# Changing side chains in a minibinder against a DUF4258 protein

The target was a DUF4258 domain-containing protein from Oscillatoriophycideae. Its binding site combined strand residues with neighbouring helices and loops, presenting nonpolar and aromatic side chains, several basic ones and a loop glutamate.

Target sequence: MNFKLSFHAQEQLATRALPLYLVEMVLENPQQIVESEGAKVYQSQFDYNGKMQLLRVVVNDQVDPMVVVTIYVTSKIDKYWSRKS

Starting minibinder, 80 residues: GIPMLKAMLRINQRQINALRRQRHRLKRFKRRNFGRLSKKQLIIIDATIRQLLIMIVDLLELKDQIEEEIERRKAEAANQ

The two are predicted to dock like this:
Amino acid sequence: MNFKLSFHAQEQLATRALPLYLVEMVLENPQQIVESEGAKVYQSQFDYNGKMQLLRVVVNDQVDPMVVVTIYVTSKIDKYWSRKS
Amino acid sequence: GIPMLKAMLRINQRQINALRRQRHRLKRFKRRNFGRLSKKQLIIIDATIRQLLIMIVDLLELKDQIEEEIERRKAEAANQ
């Protein structure tokens, strides 16, 4: 998948010691794609040091290639996990 | 302690709400004035909308961390 990482997203990966391939996996095979704050979010659960976390990849898909605007990680999976209606 | 963490959550939520309102207003302004905005104006507006999103997301991450710390302290107190 073709995408660009914003400078901010690169900083967020470095700060959290997260590898780029994790973002690539989430973008290529997301467990969920949801809308949050008017932006598209690709998200997947992953195991981080024995604790299940949610990686949320916030994208702008109105440009080609799409841009990863920012990412964040949270233990509050139920807060962000979409249930199908 | 927990009362201080709860106060931090209230401040954090107020900031999130204010940024959400600012971002919504700017997006609405862009939509209502479409066709009357120069290329330079659109670049600035889009950059501002993006920066507001980044700030909101950072505050949401901080909020989740504070909530997790409150939950940890409640669990610790229950085990005493």

The binder's first helix met target Glu37 through Arg20 and Arg23. Its second helix laid Ile54 and Val57 against target His8, Val69, Thr70 and Tyr72, then paired Glu61, Asp64, Glu68 and Glu71 with target Arg16, Lys79, Lys51 and Lys76, respectively.

All structures and binding effects were predicted computationally, not measured. Each variant was made from, and compared with, the best design so far, called the baseline.

1. I16L yielded a binder predicted to grip the target more firmly than the starting design. Position 16, in the binder's first helix, made no lasting target contact as either isoleucine or leucine, so the contacts did not explain the gain. Leucine generally suits helices better than the β-branched isoleucine and may have steadied the fold. The variant became the baseline.

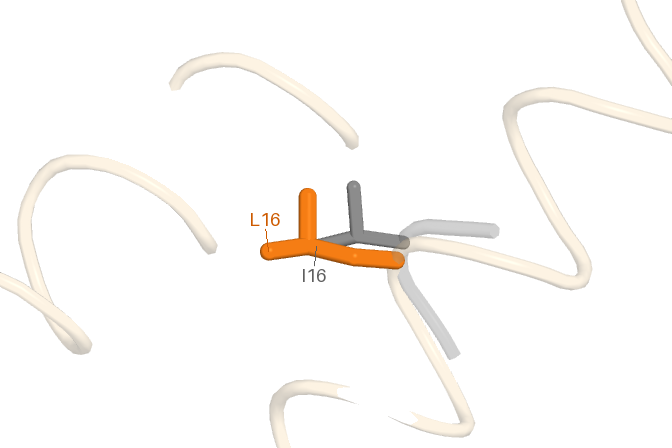
The I16L change, with no target residue near enough to draw; close-ups show the old side chain in gray, the new one in orange and target residues in blue. Dashes in these pictures mark polar contacts in a single prediction; the description keeps to bonds found in a majority of the models.

2. R20K/E61K/D64Q left the binder's predicted hold far looser. In the baseline, binder Arg20, Glu61 and Asp64 formed salt bridges with target Glu37, Arg16 and Lys79, and Asp64 also hydrogen-bonded to target Tyr72, Thr74 and Tyr80. The variant could not be placed reliably on the target, so its contacts were unknown. Losing acids opposite a basic surface was a plausible cause, but no single change could be blamed. The baseline stood.

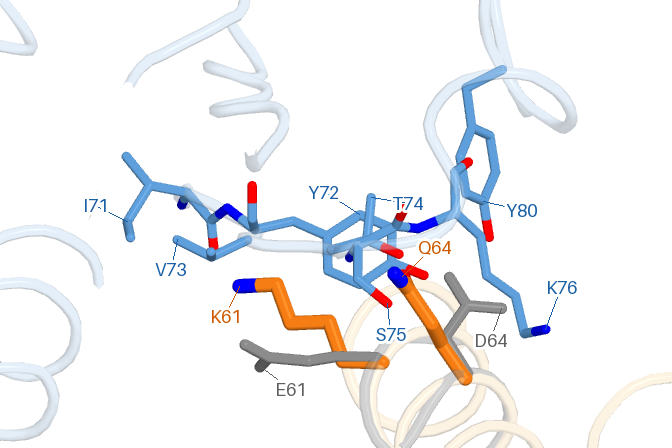
D64Q and E61K, with the variant overlaid on the baseline pose beside target residues Ile71 through Lys76 and Tyr80.

3. The binder with G35K was computed to be comparable to the baseline. Neither the glycine nor the lysine at this binder loop position engaged the target steadily, which probably explained why a long, charged side chain made so little difference. The change was not kept.

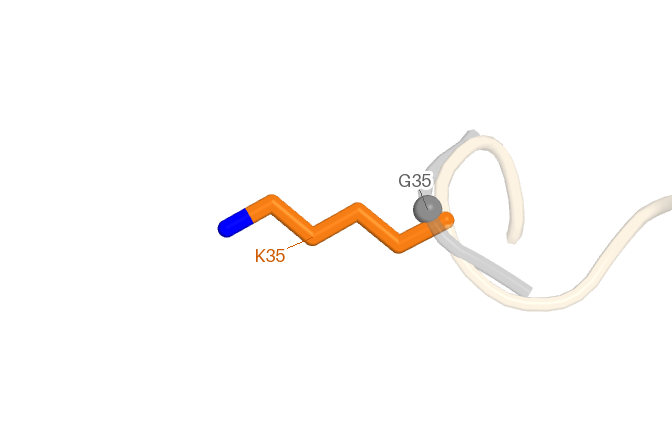
The G35K change, with no target residue close enough to appear.

4. In predicted binding, the R23K/E67D/E68M variant was impaired. Binder Lys23 preserved the hydrogen bond to the backbone of target Glu37. In the second helix, the shorter Asp67 still touched target Lys76 but lost the salt bridge to it. Met68 also rested against Lys76, giving up Glu68's salt bridge to target Lys51 and hydrogen bond to target Ser75. These polar losses may have outweighed the new packing, including that of binder Leu60 against Glu37. All three changes were dropped.

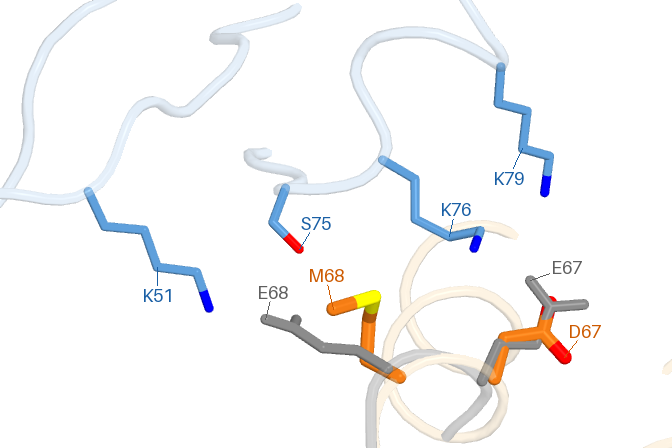
E68M and E67D with target Lys51, Ser75, Lys76 and Lys79.

5. E61R produced a binder expected to grip the target far less firmly. Glu61, in the binder's second helix, had formed a salt bridge with target Arg16 while lying against target Tyr72. Arginine touched both residues but put a positive charge beside Arg16. Turning attraction into repulsion was the likely cause of the large loss, and glutamate was retained.

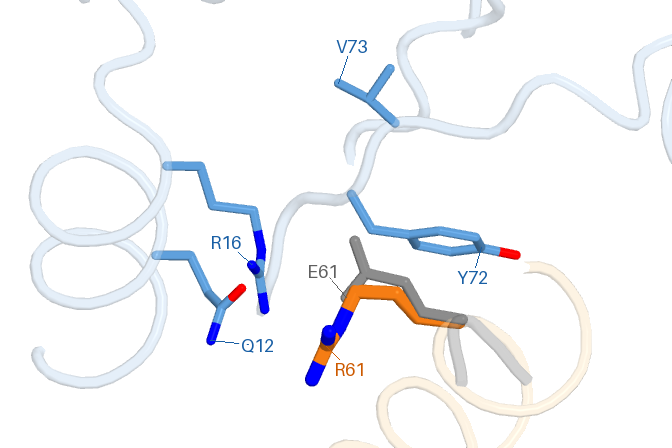
E61R with target Gln12, Arg16, Tyr72 and Val73.

6. E61Q left the modelled hold looser than the baseline's. Glutamine, similar to glutamate in size but neutral, lay against target Arg16 and Tyr72, with a hydrogen bond to the former and a backbone hydrogen bond involving the latter. These apparently could not replace the salt bridge. The order of acid, then amide, then base suggested that charge mattered at binder position 61. The change was discarded.

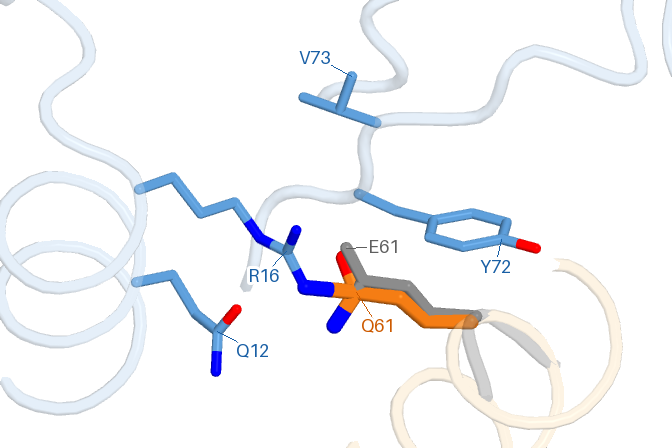
E61Q beside target Gln12, Arg16, Tyr72 and Val73.

7. With R50E, the design was predicted to be a stronger binder than the baseline. Position 50, in the binder's second helix, leaned on target Val69 before and after, as the methylene groups of either side chain would allow. No new salt bridge to the target appeared, and the contacts left the gain unexplained. Reducing the binder's considerable positive charge may have helped it meet a largely basic site. The variant became the baseline.

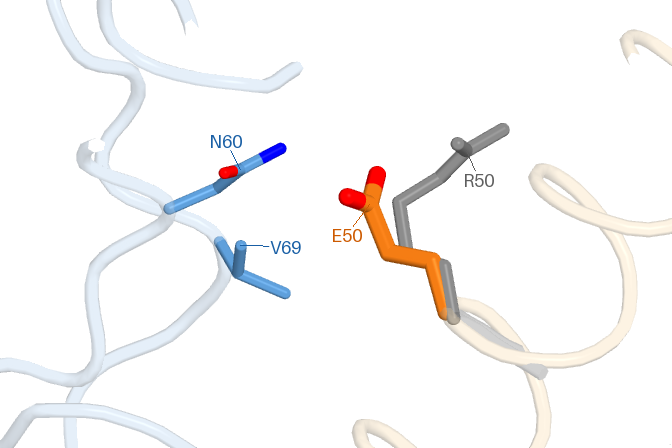
R50E with target Asn60 and Val69.

8. For the R20K variant, computed binding was impaired. Lysine in the binder's first helix kept the salt bridge with target Glu37 and also packed against that residue. A positive charge alone therefore seemed insufficient; arginine's flat guanidinium group may have met the carboxylate with better reach or geometry. Arg20 stayed.

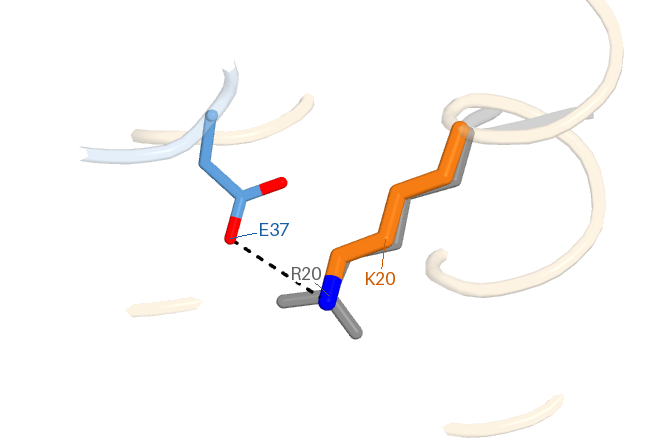
R20K beside target Glu37.

9. R23V gave a binder predicted to grip less firmly. Binder Arg23 had reached from the first helix to hydrogen-bond with the backbone of target Glu37, whereas the short, nonpolar valine made no persistent contact. A hydrogen bond from binder Asp58 to target His8 also disappeared. Either loss, or valine's modest helix propensity, could have contributed. The change was not adopted.

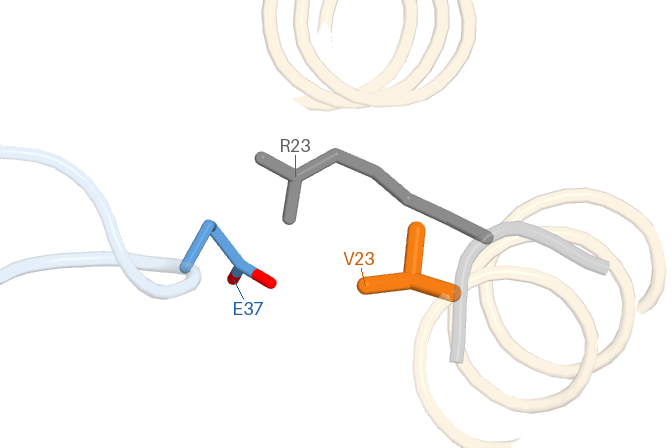
R23V beside target Glu37.

10. I54Q/E61F/D64K made the expected hold on the target far looser. In the baseline, binder Ile54 sat against target His8 and Val69, Glu61 paired with target Arg16 and bonded to the backbone of Val73, and Asp64 paired with target Lys79. The changes made a nonpolar position polar, removed one negative charge and reversed another. No dependable binding arrangement emerged, so new contacts could not be assigned, although the lost acids were reasonable suspects. The baseline was unchanged.

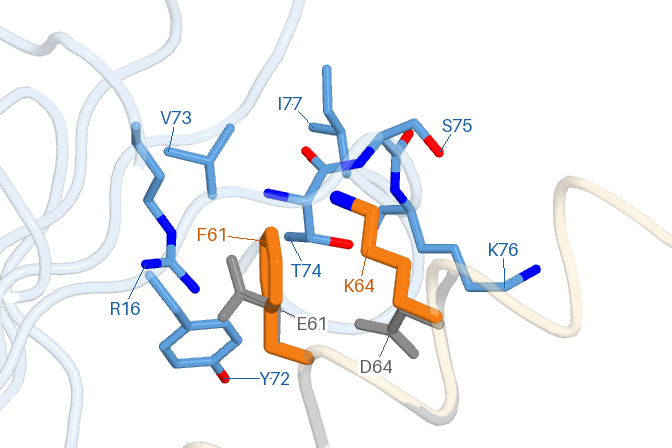
D64K and E61F, with the variant superimposed on the baseline pose near target Arg16 and Tyr72 through Ile77.

11. The design carrying R20H was modelled as a weaker binder. Histidine touched and hydrogen-bonded to target Glu37, but this shorter, mostly neutral side chain formed no salt bridge. New interactions of binder Arg23 with the backbone of target Gly38, and of binder Glu67 with target Lys79, did not make up the difference. Together with R20K, this suggested that position 20 benefited from both the charge and the shape of arginine, which was retained.

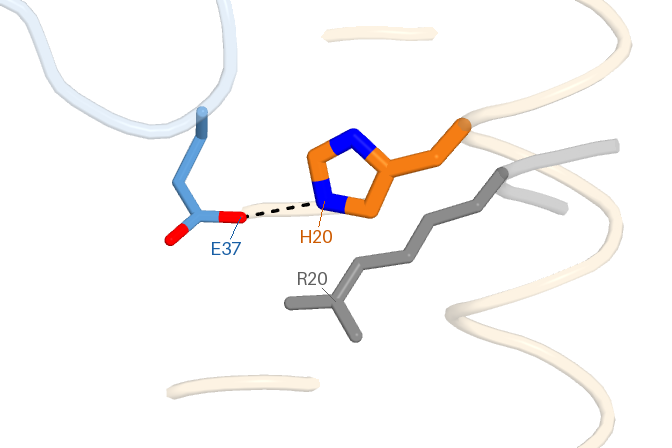
R20H next to target Glu37.

12. In predicted binding, the I54T variant was essentially unchanged. Threonine in the binder's second helix maintained isoleucine's contact with target His8 but lost the one with target Val69. The position thus seemed to tolerate a smaller, more polar side chain that was still β-branched. The baseline kept Ile54.

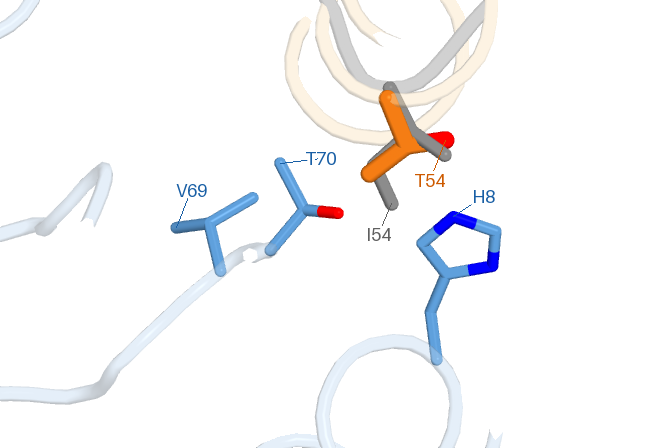
I54T with target His8, Val69 and Thr70.

13. R23A/K63T/E67Q yielded a binder computed to grip about as firmly as the baseline. Binder Ala23 lost the hydrogen bond to the backbone of target Glu37, but binder Lys27 supplied one instead, a replacement not seen with R23V. Thr63 removed a positive charge near target Lys79 and only grazed that residue. Gln67 gave up the salt bridge with target Lys76, merely brushing it and Lys79. Gains and losses may have cancelled, and none of the changes was carried forward.

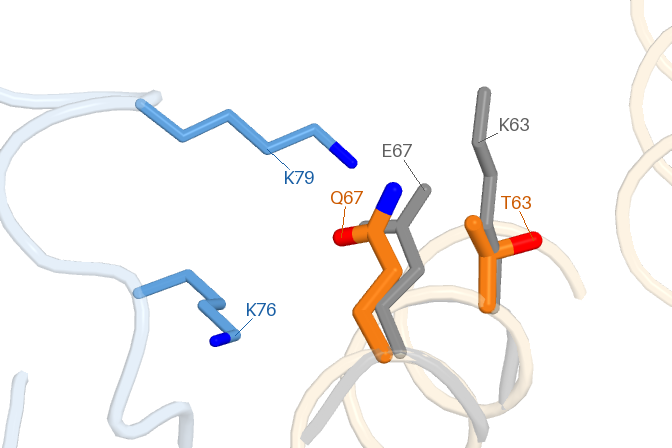
E67Q and K63T with target Lys76 and Lys79.

14. L5G/I11V/K63R left the predicted hold tighter. Positions 5 and 11, in the binder's first helix, had no stable target contact before or after, and Arg63, like the lysine, placed a positive charge near target Lys79. Binder Glu67 left target Lys76 to form a salt bridge with Lys79, while binder Asp58 lost its hydrogen bond to target His8. These shifts did not clearly explain the gain, nor could any one change take the credit. All three entered the baseline.

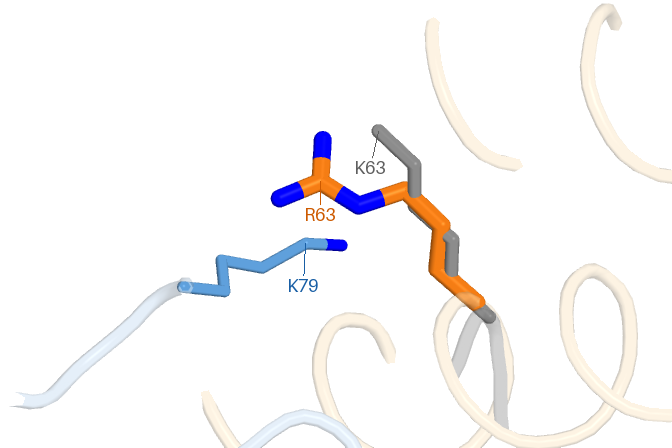
K63R beside target Lys79.

15. The binder with H24N was predicted to be on a par with the baseline. Although next to Arg23 in the binder's first helix, neither histidine nor asparagine made sustained contact with the target. Binder Leu53 gained a contact with target Glu37, to no evident benefit. The change was set aside.

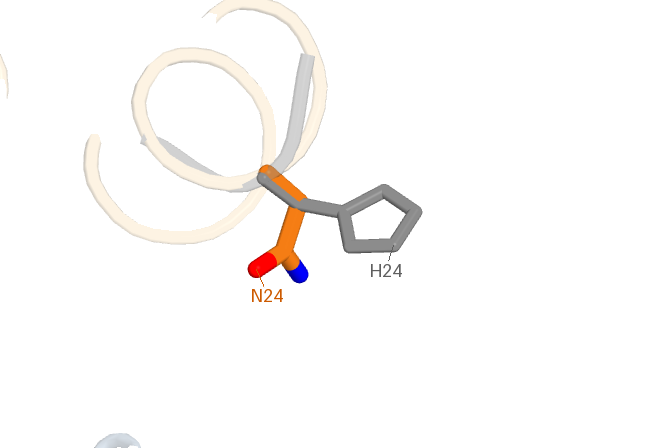
The H24N change, with no target residue within drawing distance.

16. For the A77L variant, modelled binding was about the same. Position 77 lay near the end of the binder's second helix, and the larger leucine, like alanine, found no steady partner on the target. Binder Leu53 again settled against target Glu37 without apparent effect. Alanine was kept.

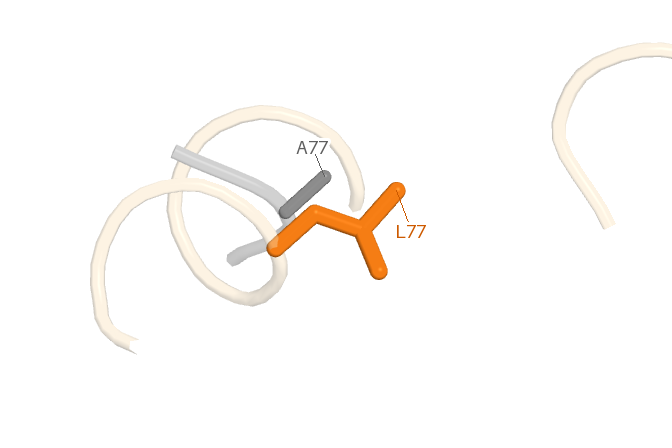
The A77L change, with no target residue near enough to show.

17. N79A gave a binder expected to grip about as firmly as the baseline. This penultimate binder residue had no regular target contact in either form. Alanine favors helices, but that presumably counted for little at the chain's end, where helices tend to fray. The change was not retained.

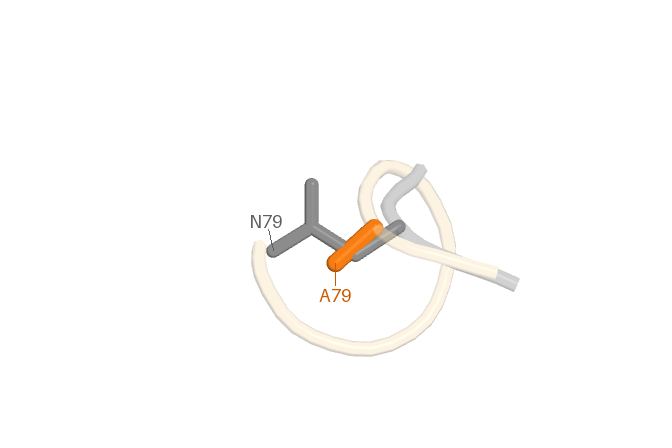
The N79A change, with no target residue close enough to include.

18. D64H left the computed hold far looser. Asp64, in the binder's second helix, had hydrogen-bonded to target Thr74 and Tyr80, packed against Lys76 and Tyr80, and formed a salt bridge with Lys79. Histidine preserved the packing and the Tyr80 bond and touched Lys79, but lost the salt bridge and the Thr74 bond. Binder Glu61 also lost its bond to the backbone of target Val73, while binder Leu53 gained contact with target Glu37. The bulkier, mostly neutral ring apparently could not stand in for a compact carboxylate, and Asp64 remained.

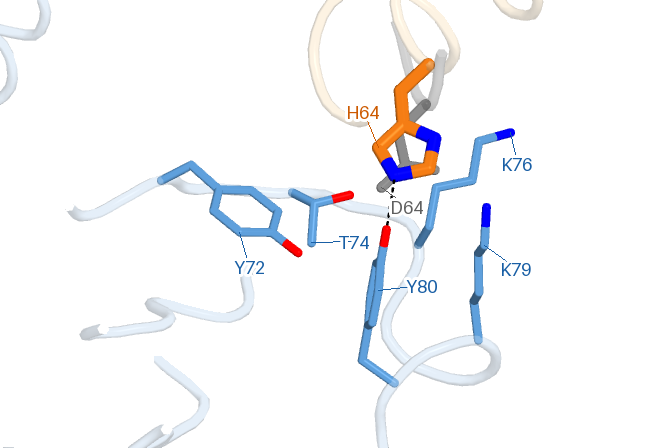
D64H among target Tyr72, Thr74, Lys76, Lys79 and Tyr80.

The best design was variant 14, which carried L5G/I11V/I16L/R50E/K63R. It was predicted to bind far better than the starting design, and its interface was modelled with confidence.

Final sequence: GIPMGKAMLRVNQRQLNALRRQRHRLKRFKRRNFGRLSKKQLIIIDATIEQLLIMIVDLLELRDQIEEEIERRKAEAANQ

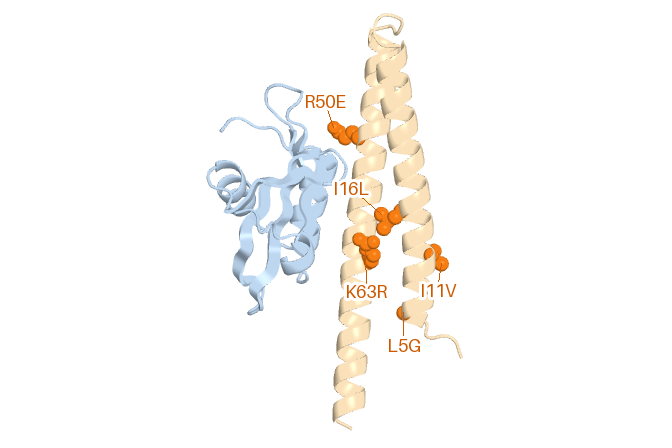
The final complex, with the target in pale blue, the binder in pale orange and side chains that differ from the start as orange spheres.

The predictions most clearly favored acids at binder positions 61 and 64: a glutamate facing target Arg16 and Tyr72, and an aspartate among target Thr74, Lys79 and Tyr80. They also favored arginine at position 20, opposite target Glu37. A hydrogen-bond donor for the Glu37 backbone seemed useful, whether binder Arg23 or Lys27. Glutamates at 67 and 68 paired with target lysines, although neither was changed alone.

Binder Leu53, Ile54, Ile56 and Val57 supplied nonpolar packing, with Leu53 resting on target Ala39 and Val58 in the final design. Of these, only position 54 was varied, and it accepted threonine. Binder Leu16, Glu50 and the L5G/I11V/K63R combination were favored for reasons the contacts did not settle. The predictions argued against lysine or histidine at 20, valine at 23 and glutamine at 61, and most strongly against a positive charge at 61 or histidine in place of the aspartate at 64.